A nanobody against a barstar family protein

The starting design is a nanobody with no reliably modelled position on its target, a bacterial protein of the barstar family. Every structure and binding verdict here comes from computation, not experiment.

Target: MYVLPEGLARVPDFFRAIKSGLPLDPPLTGDRNWDALADSLWEGLNALEDGRIAIVWPQVHVGADAELATAVDVLDQVAGLLADPDATVGRPKVVHVILT

Starting nanobody: QVQLQESGGGLVQAGGSLRLSCAASGSILSKLANGWYRQAPGKEREFVAGISIYGSTEYADSVKGRFTISRDNDTVYLQMNSLKPEDTAVYYCAALVRTRFRDLSRVAYWGQGTQVTVSS

Backbone model:
Amino acid sequence: MYVLPEGLARVPDFFRAIKSGLPLDPPLTGDRNWDALADSLWEGLNALEDGRIAIVWPQVHVGADAELATAVDVLDQVAGLLADPDATVGRPKVVHVILT
Amino acid sequence: QVQLQESGGGLVQAGGSLRLSCAASGSILSKLANGWYRQAPGKEREFVAGISIYGSTEYADSVKGRFTISRDNDTVYLQMNSLKPEDTAVYYCAALVRTRFRDLSRVAYWGQGTQVTVSS
């Protein structure tokens, strides 16, 4: 289970939290590159032995910052691709993105 | 069954241009990254260009500035400009799980290949 910090309010803070808290392969060298984030996070999560993964993001207030809505969308998309047999070539994972 | 079909190869003089196309069957283009690879006689297959499902691109140093990868709903393209004899190879379209384009073990599906020949 991976738990993001409470009160992330800005995209740079979100990227910093992801870089420090979630498995990324390869590590990210910049911020605000959503494609790079999605690809690195997918690879890092796919490499885990666990078949069931949870990402918890407490205190998300997407209405206050439209760019954080993109962050939520990216996490949901990565989770969907990890669960998709076609995208994983028959090796899907159960991945839950939980907003509290 | 996923299938990739290349087209647009042929013979061209040095300095010329070609545009390769790769048609995909199934729902492959919405789920997988795509790449172009090439293999010259007696050499190993090598990465040429890649594009993620979100549109980010990557190129081999030897083709950067001359080749452009792009895609639409059902087709991946490789625009090849300023072609050199060294670009002569069989070009393969590929679908990959993610963006590690230089790791050929990540290729889930290969096309049959199309010959590109650049004469001096």

Residues are numbered sequentially along each chain, not by an antibody scheme. Each mutant makes one nanobody substitution in the running best, initially the starting design.

1. R98I swaps a CDR3 arginine, with no assignable contacts, for a branched hydrocarbon. Is predicted binding stronger or weaker? Prediction: neither; about equal. The nanobody still has no settled pose, and R98 stays.

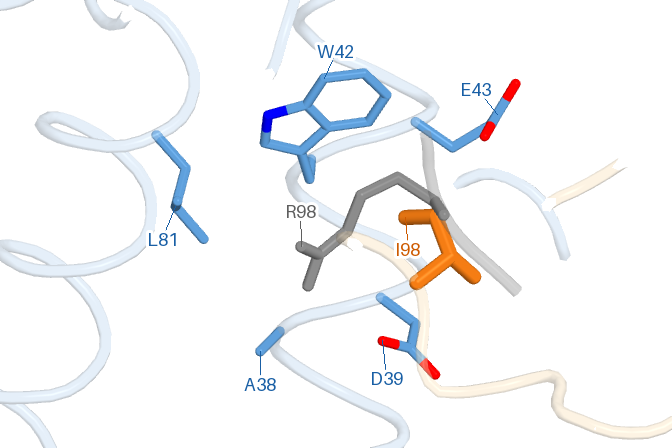
R98I near target A38, D39, W42, E43 and L81, with the old side chain gray, the new one orange and target residues blue. These views use one predicted model apiece and draw its polar contacts as dashes; the description keeps to bonds found in a majority of the models.

2. R100D reverses a charge in CDR3, where the arginine's partners are unknown. How does its expected affinity compare with the running best? Prediction: it falls short. No dependable pose emerges, though added negative charge may suit this acidic target poorly.

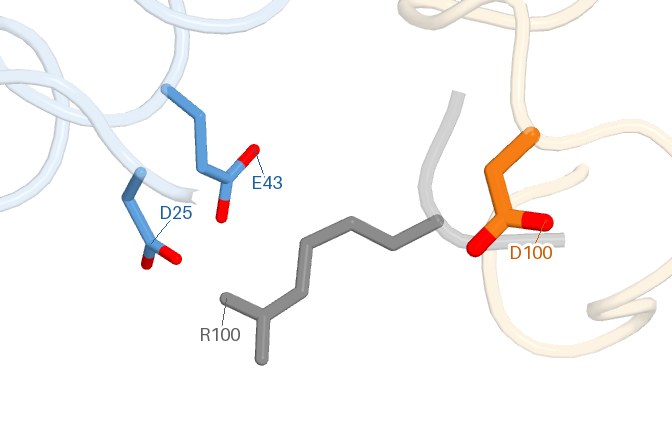
R100D near target D25 and E43.

3. S52D puts a carboxylate in place of a CDR2 hydroxyl with no established partner. Is this a modelled improvement or a regression? Prediction: a regression. Charge repulsion is again plausible, but the placement is too uncertain to say.

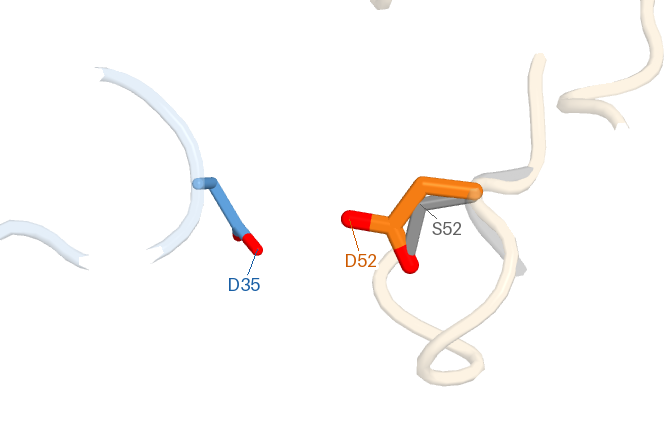
S52D near target D35, with the old binder overlaid on the new pose.

4. S27T adds a methyl group to a CDR1 serine whose contacts are unknown. Does it improve predicted recognition? Prediction: no; recognition is essentially unaffected. The pose remains unresolved, and the serine is retained.

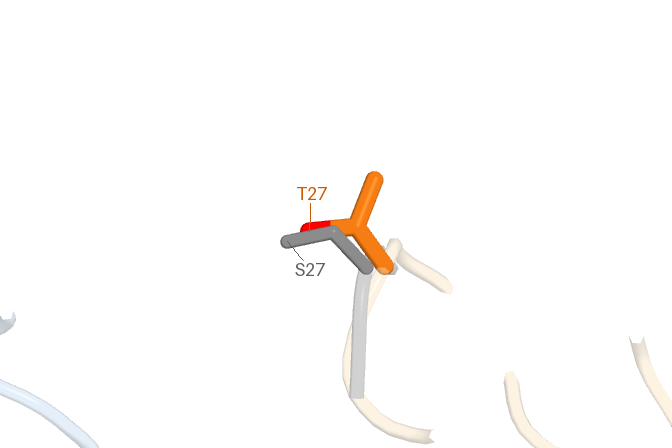
S27T, with the old binder overlaid on the new pose and no target residue close enough to draw.

5. Y54R trades a CDR2 aromatic ring, as yet unplaced on the target, for a positive charge. Would we regret ordering it? Prediction: not really; binding is about unchanged. The extra charge brings no reliable pose, so Y54 stays.

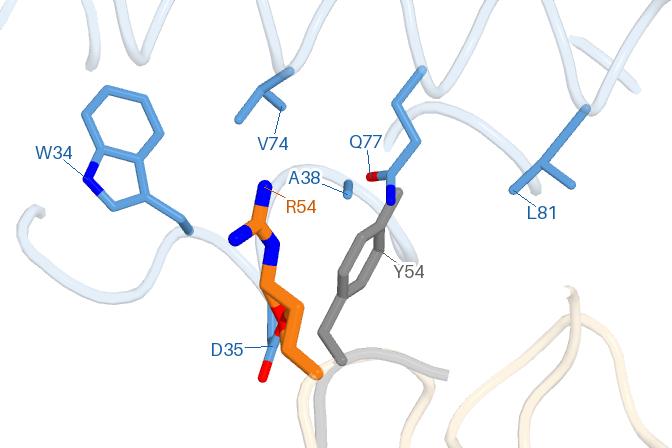
Y54R near target W34, D35, A38, V74, Q77 and L81.

6. R98N tries a short amide in place of the unplaced CDR3 arginine. Does it favour or disfavour modelled binding? Prediction: it does neither. Like isoleucine, asparagine leaves the nanobody without a clear position and is not kept.

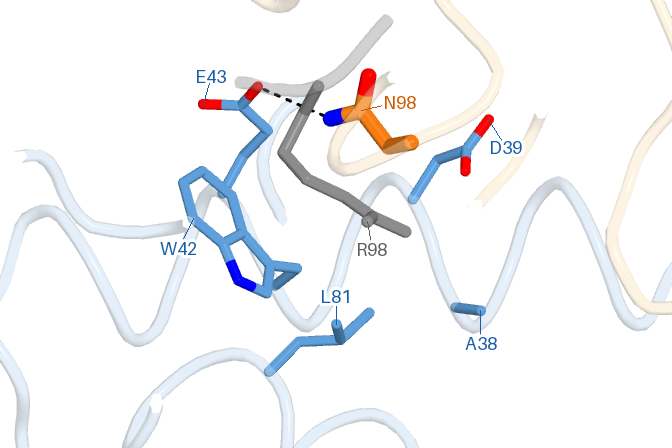
R98N near target A38, D39, W42, E43 and L81.

7. R106F replaces another CDR3 arginine of unknown contacts with an aromatic ring. Stronger or weaker? Prediction: weaker. The positive charge may be useful, although there is no trustworthy pose to show how.

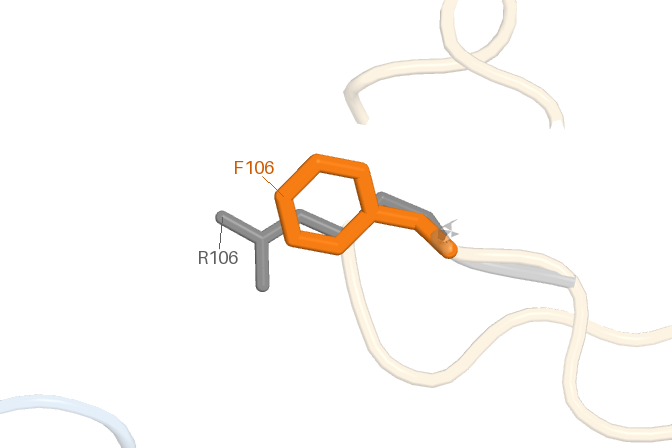
R106F, with the old binder overlaid on the new pose and no target residue close enough to draw.

8. T99F greatly enlarges a CDR3 threonine that has no defined partners. How does it compare with the running best? Prediction: it matches closely. The placement stays uncertain, and T99 remains.

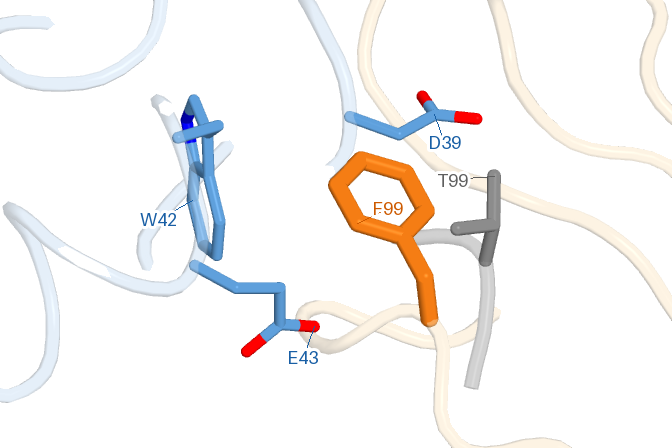
T99F near target D39, W42 and E43.

9. S56R gives CDR2 a long, positive side chain in place of a serine with unknown contacts. Improvement or regression? Prediction: neither; it performs on par. Added positive charge again fails to settle the pose, and S56 stays.

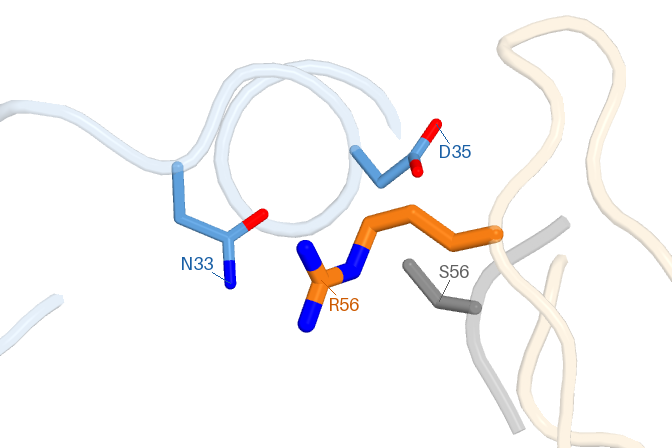
S56R near target N33 and D35.

10. A108L extends a CDR3 alanine with no assignable contacts. Does it improve predicted recognition? Prediction: yes, recognition improves. A credible pose appears, with L108 resting against target D86 and A87. The longer hydrocarbon probably reaches a surface that alanine could not, helping to anchor the loop. This mutant becomes the running best.

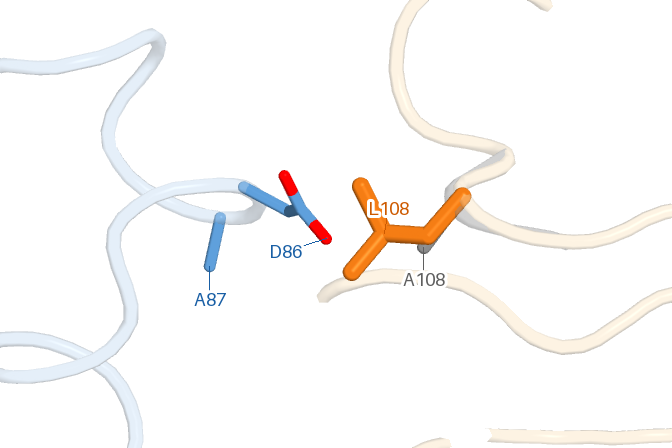
A108L near target D86 and A87, with the old binder overlaid on the new pose.

11. R98T shortens an arginine that now forms salt bridges with target D35 and D39, hydrogen-bonds to the D35 backbone and lies against A38, D39 and L81. Would we regret ordering it? Prediction: no, binding improves greatly. T98 simply rests on target D39. Elsewhere, binder K31 gains a salt bridge to target D76 and a backbone hydrogen bond to Q77, while binder Y54 meets target W34 and gives up its hydrogen bond to D73. Binder R100 also loses its packing against target E43.

A compact residue may let the neighbouring loops seat better, outweighing the lost salt bridges. Isoleucine and asparagine brought no gain, but they were tried without L108, so we cannot tell whether threonine is special. R98T is carried forward.

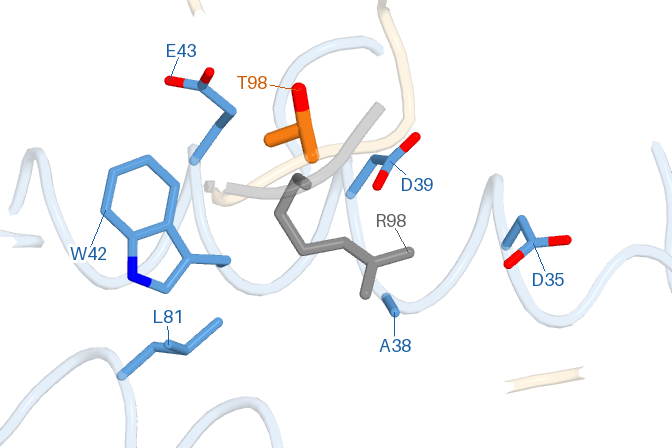
R98T near target D35, A38, D39, W42, E43 and L81.

12. Y54Q removes a ring that lies against target W34, T70, V74 and Q77 and hydrogen-bonds to Q77. Does it favour or disfavour modelled binding? Prediction: it disfavours binding. Glutamine keeps the hydrogen bond but loses the packing, and binder K31 switches its salt bridge from target D76 to D84. The ring's broad surface seems to matter once the nanobody is seated, which could explain why Y54R cost nothing earlier.

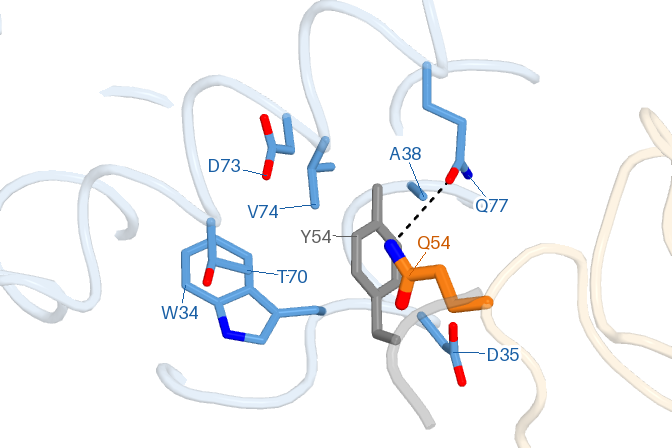
Y54Q near target W34, D35, A38, T70, D73, V74 and Q77.

13. R106Q neutralises an arginine that forms a salt bridge with target E43. Stronger or weaker? Prediction: weaker. Glutamine only grazes E43, and binder K31 again leaves target D76 for D84. Together with R106F, this suggests that the position benefits from positive charge.

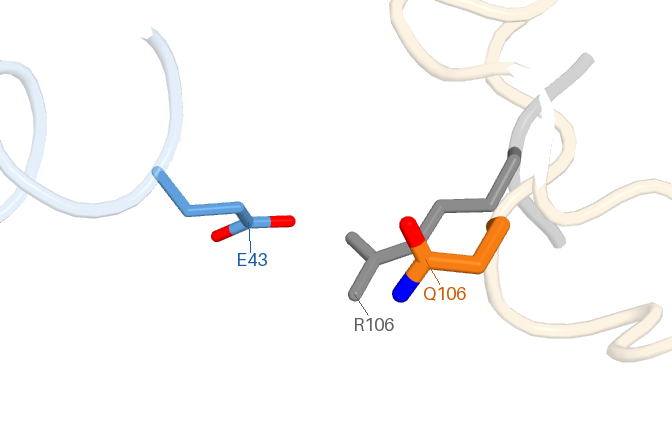
R106Q near target E43.

14. I53T puts a smaller, polar residue where a CDR2 isoleucine presses on target Q77. How does its expected affinity compare with the running best? Prediction: it falls short. Threonine scarcely reaches target D35 and Q77, although binder S52 gains contact with D35. The isoleucine's nonpolar bulk probably covers Q77 better.

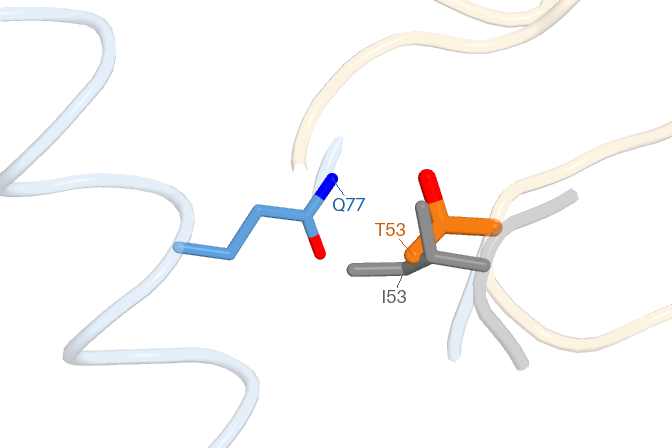
I53T near target Q77.

15. S56L replaces a serine that hydrogen-bonds to target D35. Improvement or regression? Prediction: a large regression. Leucine sits against D35 without the hydrogen bond, and renewed packing of binder R100 on target E43 does not compensate. Covering a carboxylate with hydrocarbon is probably costly. Arginine, tolerated here before there was a pose, can at least donate hydrogen bonds.

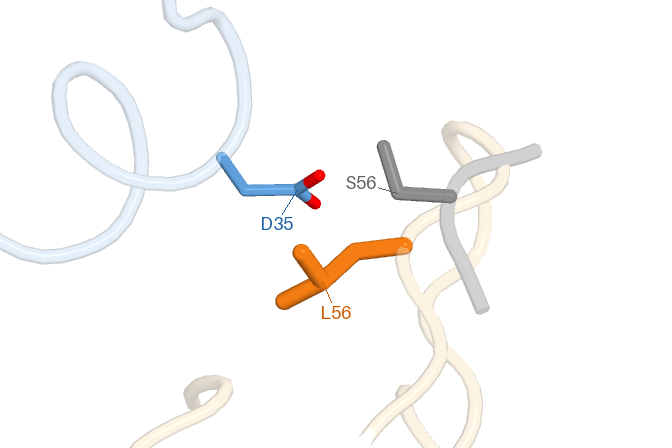
S56L near target D35.

16. L32I moves the branch point of a CDR1 leucine that only brushes target L81. Does it improve predicted recognition? Prediction: no, recognition worsens sharply. Isoleucine brushes L81 too, so the direct contact explains little. Binder I28 loses target D84, and binder K31 loses its bonds to target D76 and Q77, though binder R100 gains a hydrogen bond to the target D25 backbone. Branching nearer the backbone may distort CDR1.

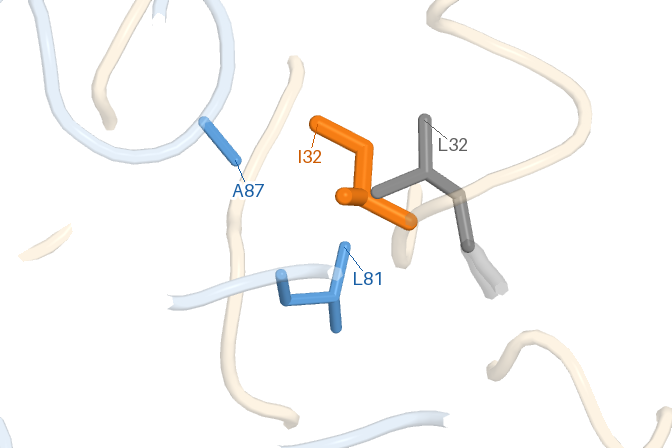
L32I near target L81 and A87.

17. R100Y exchanges an arginine, salt-bridged to target E43, for an aromatic ring. Would we regret ordering it? Prediction: no, binding improves. The salt bridge goes, and tyrosine lies against target D39. Its ring may offer better packing while binder R106 still pairs with E43. Unlike the aspartate tried earlier, it brings no negative charge to this acidic patch. This mutant becomes the running best.

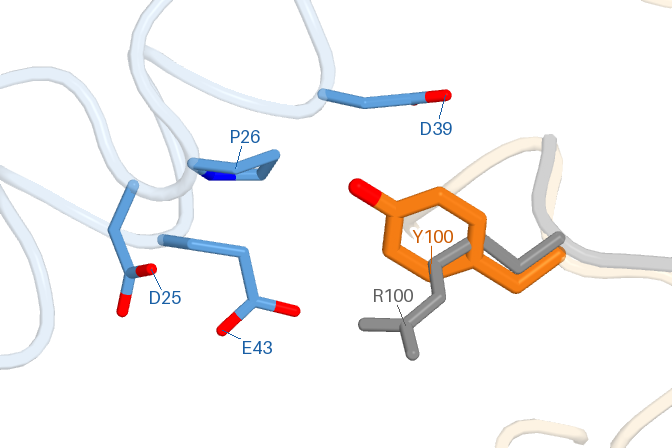
R100Y near target D25, P26, D39 and E43.

18. T99H replaces a threonine that nestles against target D35 and D39, hydrogen-bonding to D39 through both backbone and side chain. Does it favour or disfavour modelled binding? Prediction: it strongly disfavours binding. Histidine keeps these interactions, while binder Y100 loses its contact with target D39. That hardly explains so large a drop. The ring may crowd the seated loop, a cost that T99F need not have shown without a settled pose.

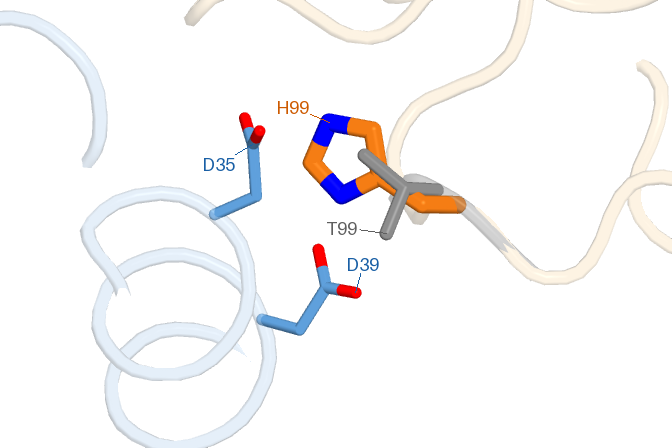
T99H near target D35 and D39.

19. V97N makes polar a CDR3 valine that sits against target W42 and A87. Stronger or weaker? Prediction: much weaker. Asparagine still touches W42 and hydrogen-bonds to the A87 backbone, but binder I28 loses target D84 and binder K31 loses Q77. New bonds from binder K31 to target D84 and from binder Y109 to the target D86 backbone do not make up for it. This nonpolar patch probably suits valine better than an amide.

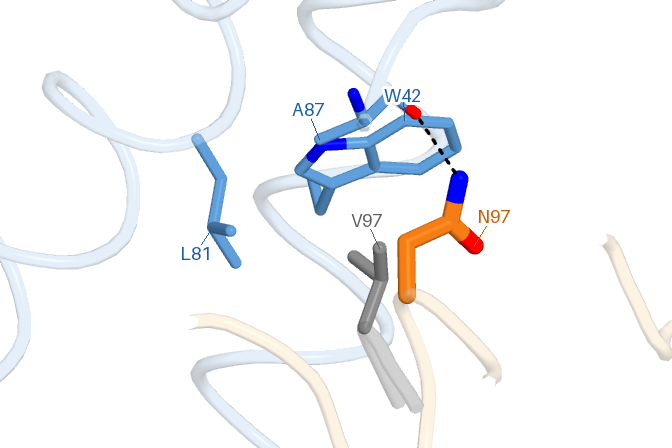
V97N near target W42, L81 and A87.

The best design overall carries A108L, R98T and R100Y. It has a confidently modelled interface and is predicted to bind far better than the start.

Final nanobody: QVQLQESGGGLVQAGGSLRLSCAASGSILSKLANGWYRQAPGKEREFVAGISIYGSTEYADSVKGRFTISRDNDTVYLQMNSLKPEDTAVYYCAALVTTYFRDLSRVLYWGQGTQVTVSS

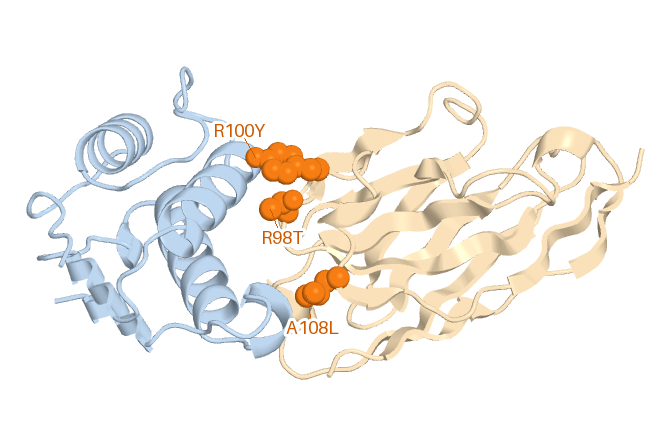
The final complex, with the target pale blue, the binder pale orange and the side chains that differ from the start as orange spheres.

What does this target want from a binder? In CDR3, the predictions favour nonpolar V97 against target W42 and A87, and L108 against target D86 and A87. Along the target's acidic helix, they favour compact binder T98 and T99 at D39, aromatic Y100 beside them, and positive R106 opposite target E43. In CDR2, they favour the small hydroxyls of S52 and S56 at target D35, nonpolar I53 on target Q77, and the ring of Y54 across target W34, T70, V74 and Q77. In CDR1, they favour keeping L32, which appears to help binder K31 reach target D76 and Q77.

The predictions argue against aspartate at binder 52 or 100, leucine at 56, histidine at 99, isoleucine at 32, smaller polar residues at 53 or 54, an amide at 97, and loss of the charge at 106. Acidic as the target is, they do not reward every salt bridge: at binder 98 and 100, a well-fitting neutral residue is predicted to do better than arginine.